Student: The target is a CoA pyrophosphatase from Alcaligenaceae. Where is its binding site?

Tutor: The site spans several loops and the neighbouring strands and helices. Every structure here is computed, and every verdict on binding comes from a prediction about the interface, not a measurement.

Student: The target sequence is MSQEISRPKQNIVLPFDPALQPWSPANENLSPVPGSLLTPDLFHKAFDRRFIWQAESLLHDWNDHKIIENKTYIDAAVLLPLVYVKGEIHILLTRRSSRLKKHAGQISFPGGRVERDDPSAKDAALRETEEEVGIPASYIEVVGQLPDLFTGTGYLMKPYVGWVNEGFSIHADTSEVEEVFYVPLSFFMDPRNHRLHNARLADGSVRYYFSMPWHSYFIWGATASVIRNLYHRLHQAVI

The starting design, a 67-residue minibinder, is SALFRELRARLSGYRQMLLDMIEDTLRRDHPPADEFIAYLRQRGYNRIFTPEQFDAVAAVIRDEAAR

Here is the predicted structure of the unmutated complex.
Amino acid sequence: MSQEISRPKQNIVLPFDPALQPWSPANENLSPVPGSLLTPDLFHKAFDRRFIWQAESLLHDWNDHKIIENKTYIDAAVLLPLVYVKGEIHILLTRRSSRLKKHAGQISFPGGRVERDDPSAKDAALRETEEEVGIPASYIEVVGQLPDLFTGTGYLMKPYVGWVNEGFSIHADTSEVEEVFYVPLSFFMDPRNHRLHNARLADGSVRYYFSMPWHSYFIWGATASVIRNLYHRLHQAVI
Amino acid sequence: SALFRELRARLSGYRQMLLDMIEDTLRRDHPPADEFIAYLRQRGYNRIFTPEQFDAVAAVIRDEAAR
């Protein structure tokens, strides 16, 4: 019988296994941001409104965005949470529950749809973070945005970057979040850990996406694309 | 084209894949060459490729558009 979902959600089925697709290292002519330079001062410089930098948006050219032209899209907002763990900056990520969906538990930032009652997309990201992982907005200092990212599933994702102050506690919504975990920022700011995949679909089209596997966690797709652009922003601010 | 194949052979796997993406877009969308080159530059291709490599990519795009 068909799967029953207890909450209204779009049922998304992946046409391929993203961990098994061919890939190349995505680090040519790209150097790491040194761990010693991953500081609040670097973020202050990089997220200054006057700072000019170039994003990498190569996957947008090859995504289905052109096919979705003229369609209504849904605003989504996510928080890229910066957390100190043992004196080192980490990114907090979640693994989505796989029990309620037919695809593997995806790694994502806290976030969700921007609702009509949200005062802004930023407020939606903060609300969803509290709902999913239990961190109140009062613990979070948003420092800026990364470029909006059009997903192949009809969402325009708005990523916000924010510091999570000390003293927070994790209270995961176990109906939606299977796991909360931390990845060192230095891992992500080293493009030797970035991969570019291609996946040939049944209709002959090719889907391109980044991955950044950390131990058993397969960070890929939109989540990896946001992190890739954080890398570019910080790297360009180092000089 | 022969220019695409020649350039591809001088690139590594990542940049070969980026060149394949560029070729796929040219075939599918037929963008005007100078507009497409400007788009790629805006999207960071001029920094991802070396300057010499990006000049070669641009030359191949212009050559395809002239055919």

What does N46K+R47V do in the binder's loop?

Tutor: Predicted binding is essentially unchanged, so the starting design stays. N46 hydrogen-bonds to the target's Q54, and R47 to its H232 while touching Q236. Both replacements simply rest against Q54, suggesting those hydrogen bonds are dispensable.

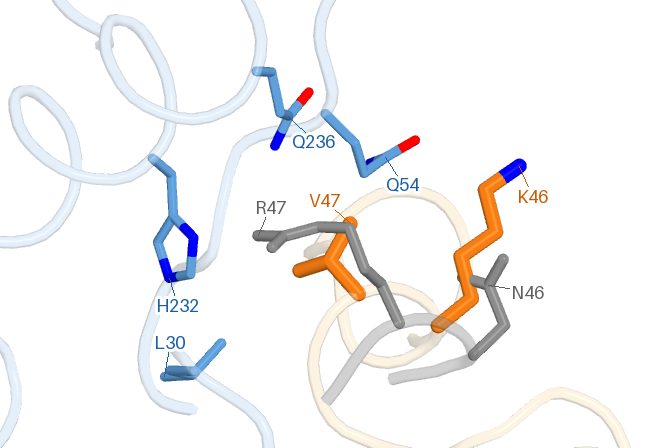
N46K+R47V near the target's Q54, H232 and Q236, with old side chains gray, new ones orange and target residues blue. In every panel, a dashed line is a polar contact in that particular model; the text counts only contacts that most of the models share.

Student: And G44N+R47L?

Tutor: The predicted effect is neutral, and neither is kept. Unlike the glycine, N44 lies against the target's Q54 and hydrogen-bonds to its A55 backbone. However, L47 has no lasting contact, and the binder's R41 and N46 lose their bonds to Q54. Gains and losses may cancel.

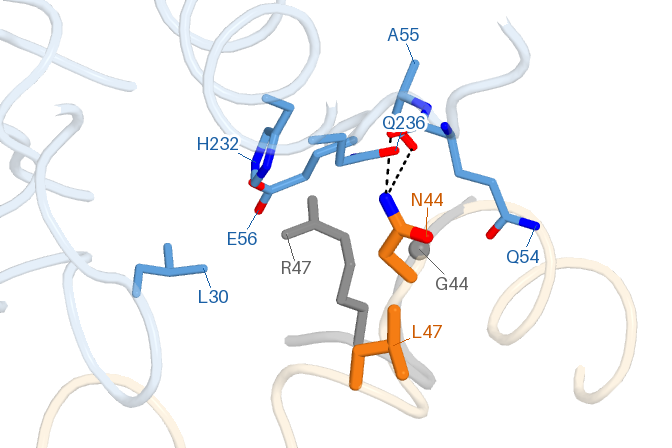
G44N+R47L with the target's Q54, A55, H232 and Q236.

Student: What about R15M+L18D, in the second helix?

Tutor: This step is predicted to destabilize the complex, and it yields no reliable structure. R15 loses the charge that pairs with the target's E28, while a carboxylate replaces the leucine touching the target's L196. Burying that charge is a plausible cost.

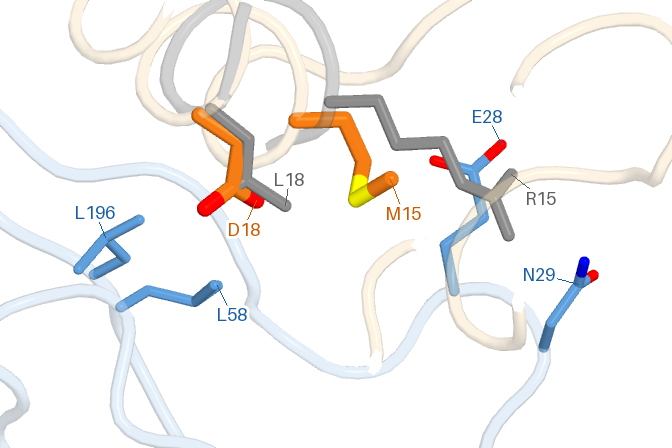
R15M+L18D overlaid on the earlier pose, with the target's E28, N29, L58 and L196.

Student: How does Q42E+R47I fare?

Tutor: It is less likely to bind, by the model, and its placement is uncertain. Q42 only grazes the target's A55, and other aliphatic residues are tolerated at binder position 47, so the contacts don't explain this.

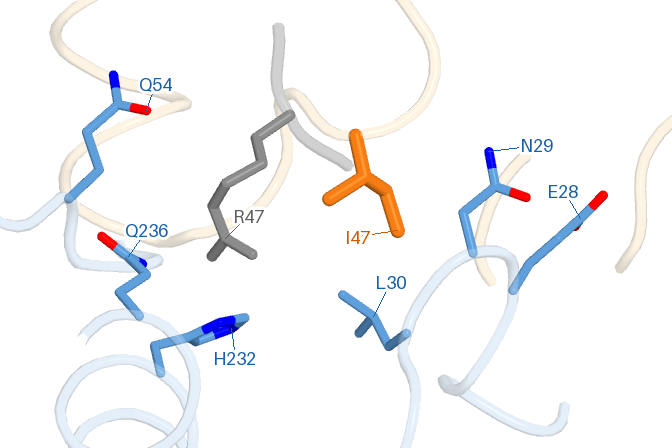
R47I overlaid on the earlier pose, with the target's Q54, H232 and Q236.

Student: What happens with M17E+D29Y?

Tutor: The predicted effect is negative, with no trustworthy pose. M17 nestles among the target's W23, L196, H197, N198 and Y208, a partly hydrophobic patch that probably suits glutamate poorly. D29 hardly reaches the target, though the tyrosine could contribute.

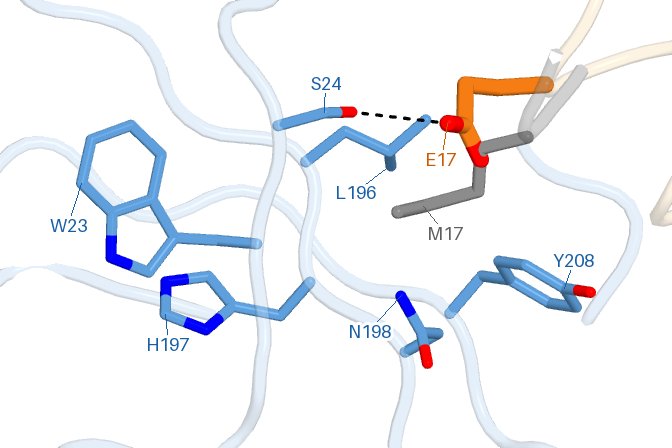
M17E among the target's W23, L196, H197, N198 and Y208.

Student: And M21Q+D24F?

Tutor: The pair is predicted to destabilize the complex, and the model cannot place it with certainty. M21 sits against the target's L58, L59 and Y208, and D24 hydrogen-bonds to that tyrosine. Glutamine is more polar than methionine and phenylalanine cannot make the bond, so either could be responsible.

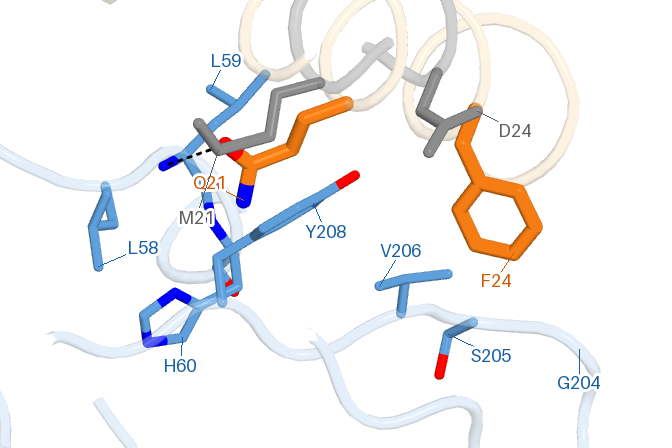
M21Q+D24F beside the target's L58, L59 and Y208.

Student: What does L18F+D29H do?

Tutor: It is about as likely to bind, by the model, so the starting design remains the best design so far. F18 trades the target's L196 for its E56 and L58. H29 hydrogen-bonds to the target's D61 and touches W62, but the binder's M17 loses the target's W23. New contacts need not bring a net gain.

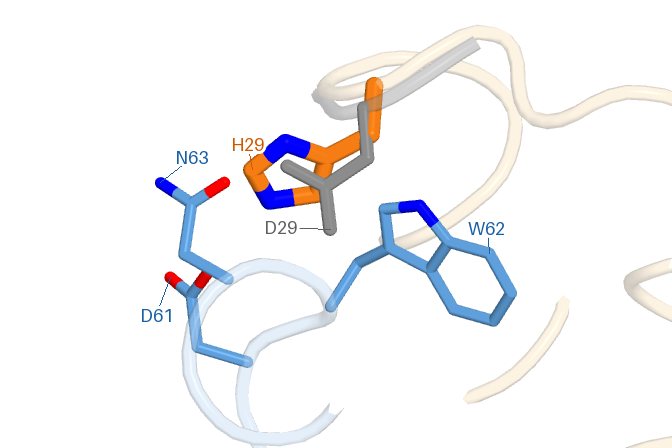
D29H with the target's D61, W62 and N63, the old binder overlaid on the new pose.

Student: How about R15H+D29G?

Tutor: The predicted effect is strongly positive, making this the best design so far. H15 still touches the target's E28, but arginine's salt bridge to it and hydrogen bond to the target's N29 are gone. G29 just brushes the target's W62, and the binder's T25 gains contact with the target's L59. These changes hardly explain such a gain, and neither substitution can be credited alone.

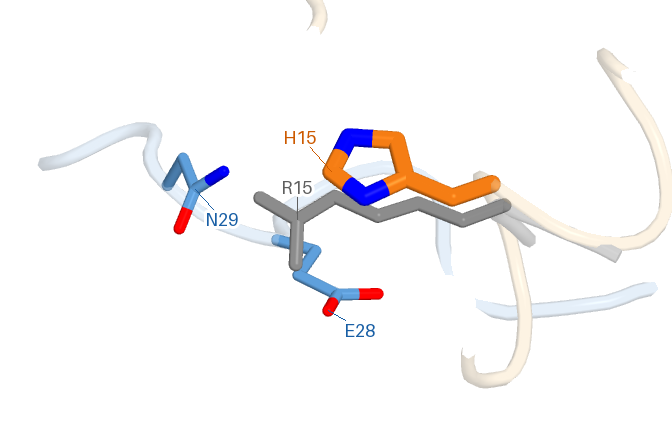
R15H beside the target's E28 and N29.

Student: On that design, what does L18Y+R28Q do?

Tutor: It is predicted to destabilize the complex. Y18 keeps the target's L196 and adds hydrogen bonds to its E56 and R228, but Q28 exchanges a salt bridge with the target's D61 for a backbone hydrogen bond to its N63. The lost charge pair, or a polar group at position 18, may outweigh the additions.

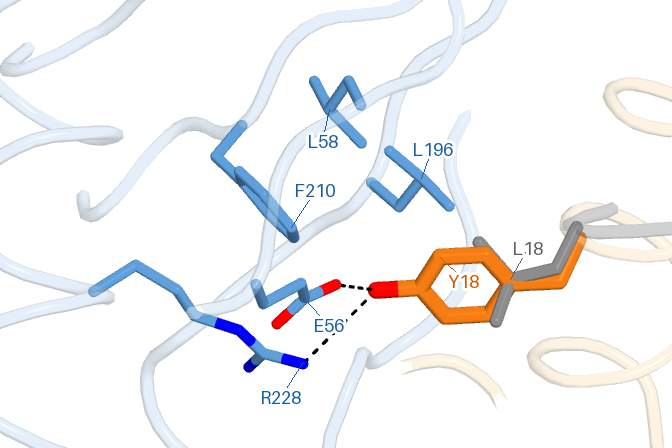
L18Y with the target's E56, L196 and R228.

Student: And I22Y+E35G?

Tutor: Binding is much less likely, by the model, and no dependable pose emerges. I22 touches the target's L59, while E35 lies against its W62 and pairs with its K66. Tyrosine may crowd the interface, and glycine removes a side chain and may loosen the third helix.

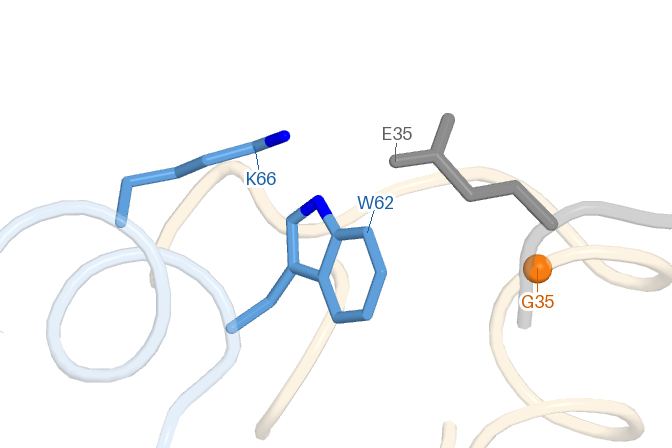
E35G overlaid on the earlier pose, with the target's W62 and K66.

Student: What comes of Y14I+P31M?

Tutor: The predicted effect is strongly negative, and the binder's position is unclear. Y14 touches the target's A26 and L196 and hydrogen-bonds to its E56 and R228, while P31 rests on its W62. Isoleucine's side chain cannot hydrogen-bond, and losing proline may reshape the binder's loop.

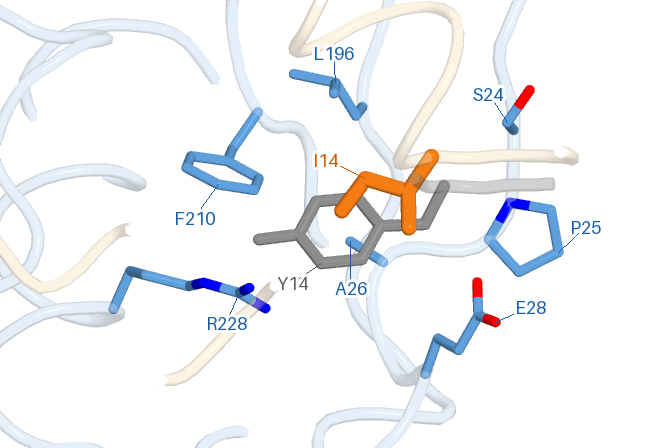
Y14I with the target's A26, E28, L196 and R228.

Student: What about L18Q+G44A?

Tutor: This is predicted to destabilize the complex greatly. Q18 leaves the target's L196 and hydrogen-bonds to its E56. A44 gains contact with the target's Q54 and A55, but the binder's R28, R43 and R47 lose polar contacts. Since asparagine is tolerated at 44, I suspect the lost hydrophobic packing at 18.

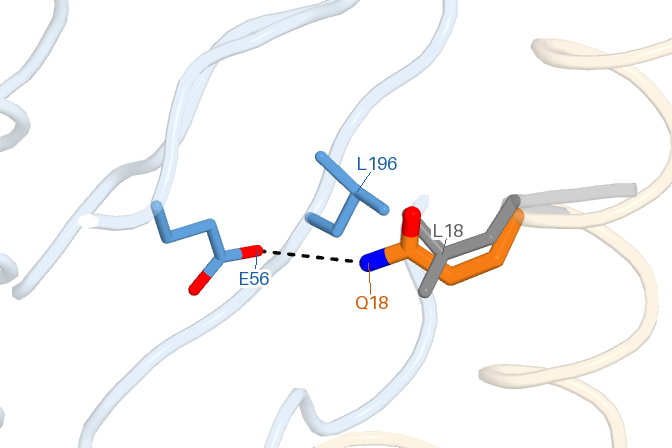
L18Q beside the target's E56 and L196.

Student: And M17I+T25V?

Tutor: The pair is predicted to stabilize the complex and becomes the best design so far. I17 keeps the target's L196 and Y208, adding S24 but giving up W23, H197 and N198. V25 touches the target's W62 as well as L59. Replacing threonine's hydroxyl with a methyl plausibly suits that greasy surface, though the two effects cannot be separated.

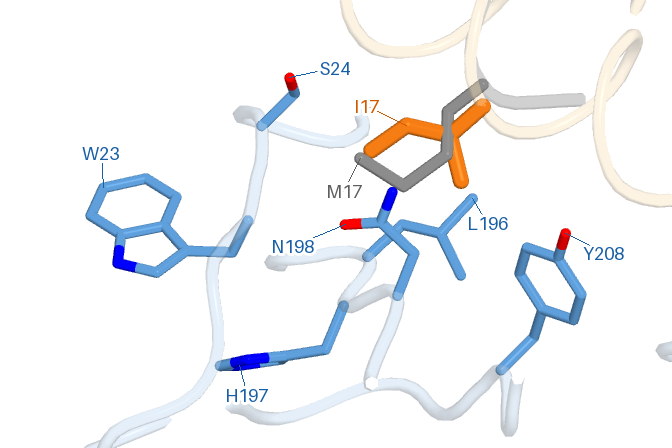
M17I with the target's W23, S24, L196 and Y208.

Student: From there, how does M21S+P31R fare?

Tutor: It is far less likely to bind, by the model. The short serine retains the target's Y208 but loses L58 and L59. R31 makes no stable contact where proline meets the target's W62, and the binder's E35 loses that ring too. Both hydrophobic patches seem less well covered.

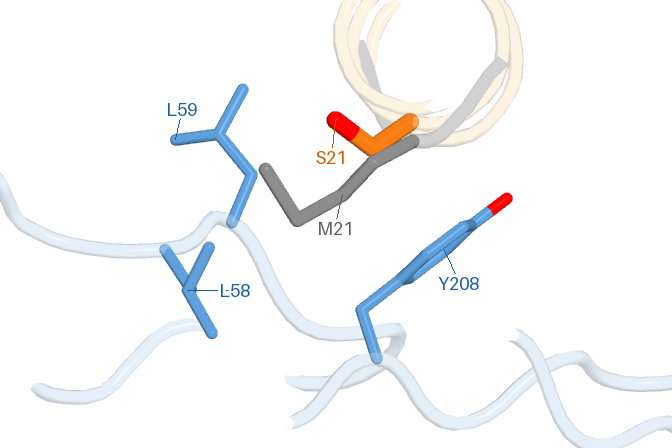
M21S with the target's L58, L59 and Y208.

Student: What does L18D+E35R do?

Tutor: Its predicted effect is strongly negative, with no credible pose. Aspartate again replaces the leucine facing the target's L196 and might repel its E56. Arginine reverses the charge of the side chain lying on the target's W62, which could also hurt.

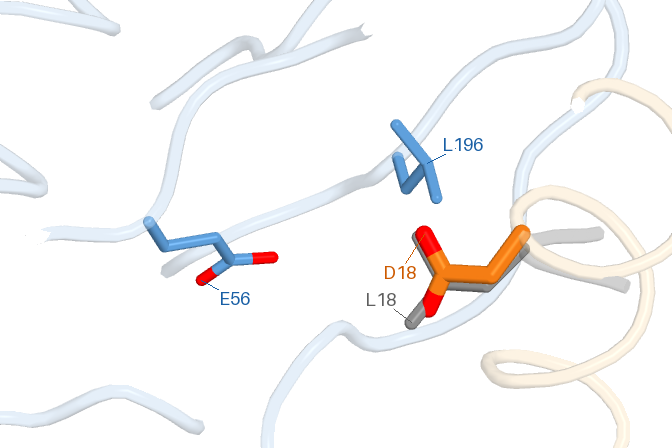
L18D overlaid on the earlier pose, with the target's E56 and L196.

Student: And Y14Q+D63E?

Tutor: This is more likely to bind, by the model, and is carried forward. Q14 gives up tyrosine's bonds to the target's E56 and R228 but still touches A26, E28 and L196. Its backbone hydrogen-bonds to the target's P25, and it also bonds to the backbone of N27 and E28. Binder position 63 makes no persistent contact either way, so glutamine's fit to that loop, which isoleucine could not match, is the likelier cause.

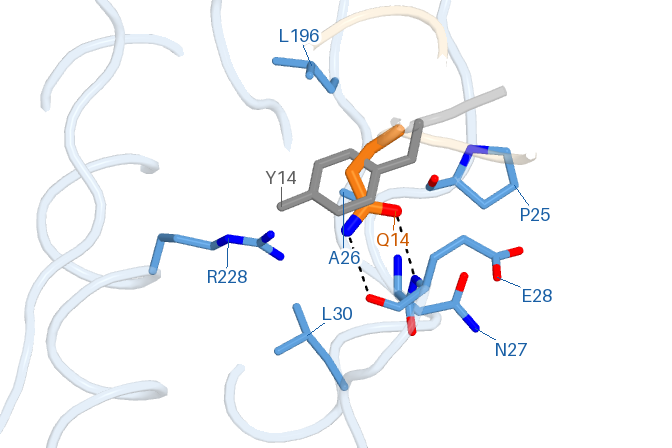
Y14Q with the target's P25, A26, N27, E28, L196 and R228.

Student: Which design is best overall?

Tutor: That one, which carries Y14Q+R15H+M17I+T25V+D29G+D63E. It is far more likely to bind than the start, by the model, and its interface is predicted with confidence.

Its sequence is SALFRELRARLSGQHQILLDMIEDVLRRGHPPADEFIAYLRQRGYNRIFTPEQFDAVAAVIREEAAR

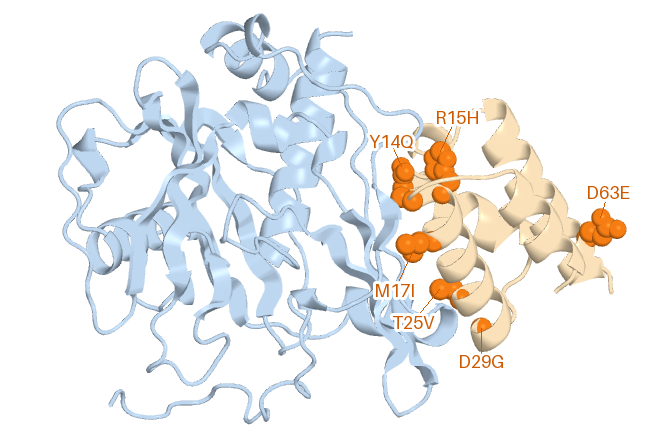
The final complex, with the target pale blue, the binder pale orange and side chains that differ from the start as orange spheres.

Student: So what does this target want from a binder?

Tutor: The predictions favor a hydrophobic face on the binder's second helix: isoleucine at 17, leucine at 18, methionine at 21 and valine at 25, covering the target's L196, Y208, L58, L59 and W62. The binder's P31, E35, F36 and Y39 also gather around W62.

At the edges, they favor glutamine at binder position 14 for the target's loop backbone, histidine at 15 together with glycine at 29, D24 for the target's Y208 and R28 for its D61. Binder positions 44, 46 and 47 tolerate some variation.

They disfavor acidic or polar replacements at 17, 18 and 21, and variants that replace P31 or E35. All substitutions come in pairs, so these single-position preferences remain inferences.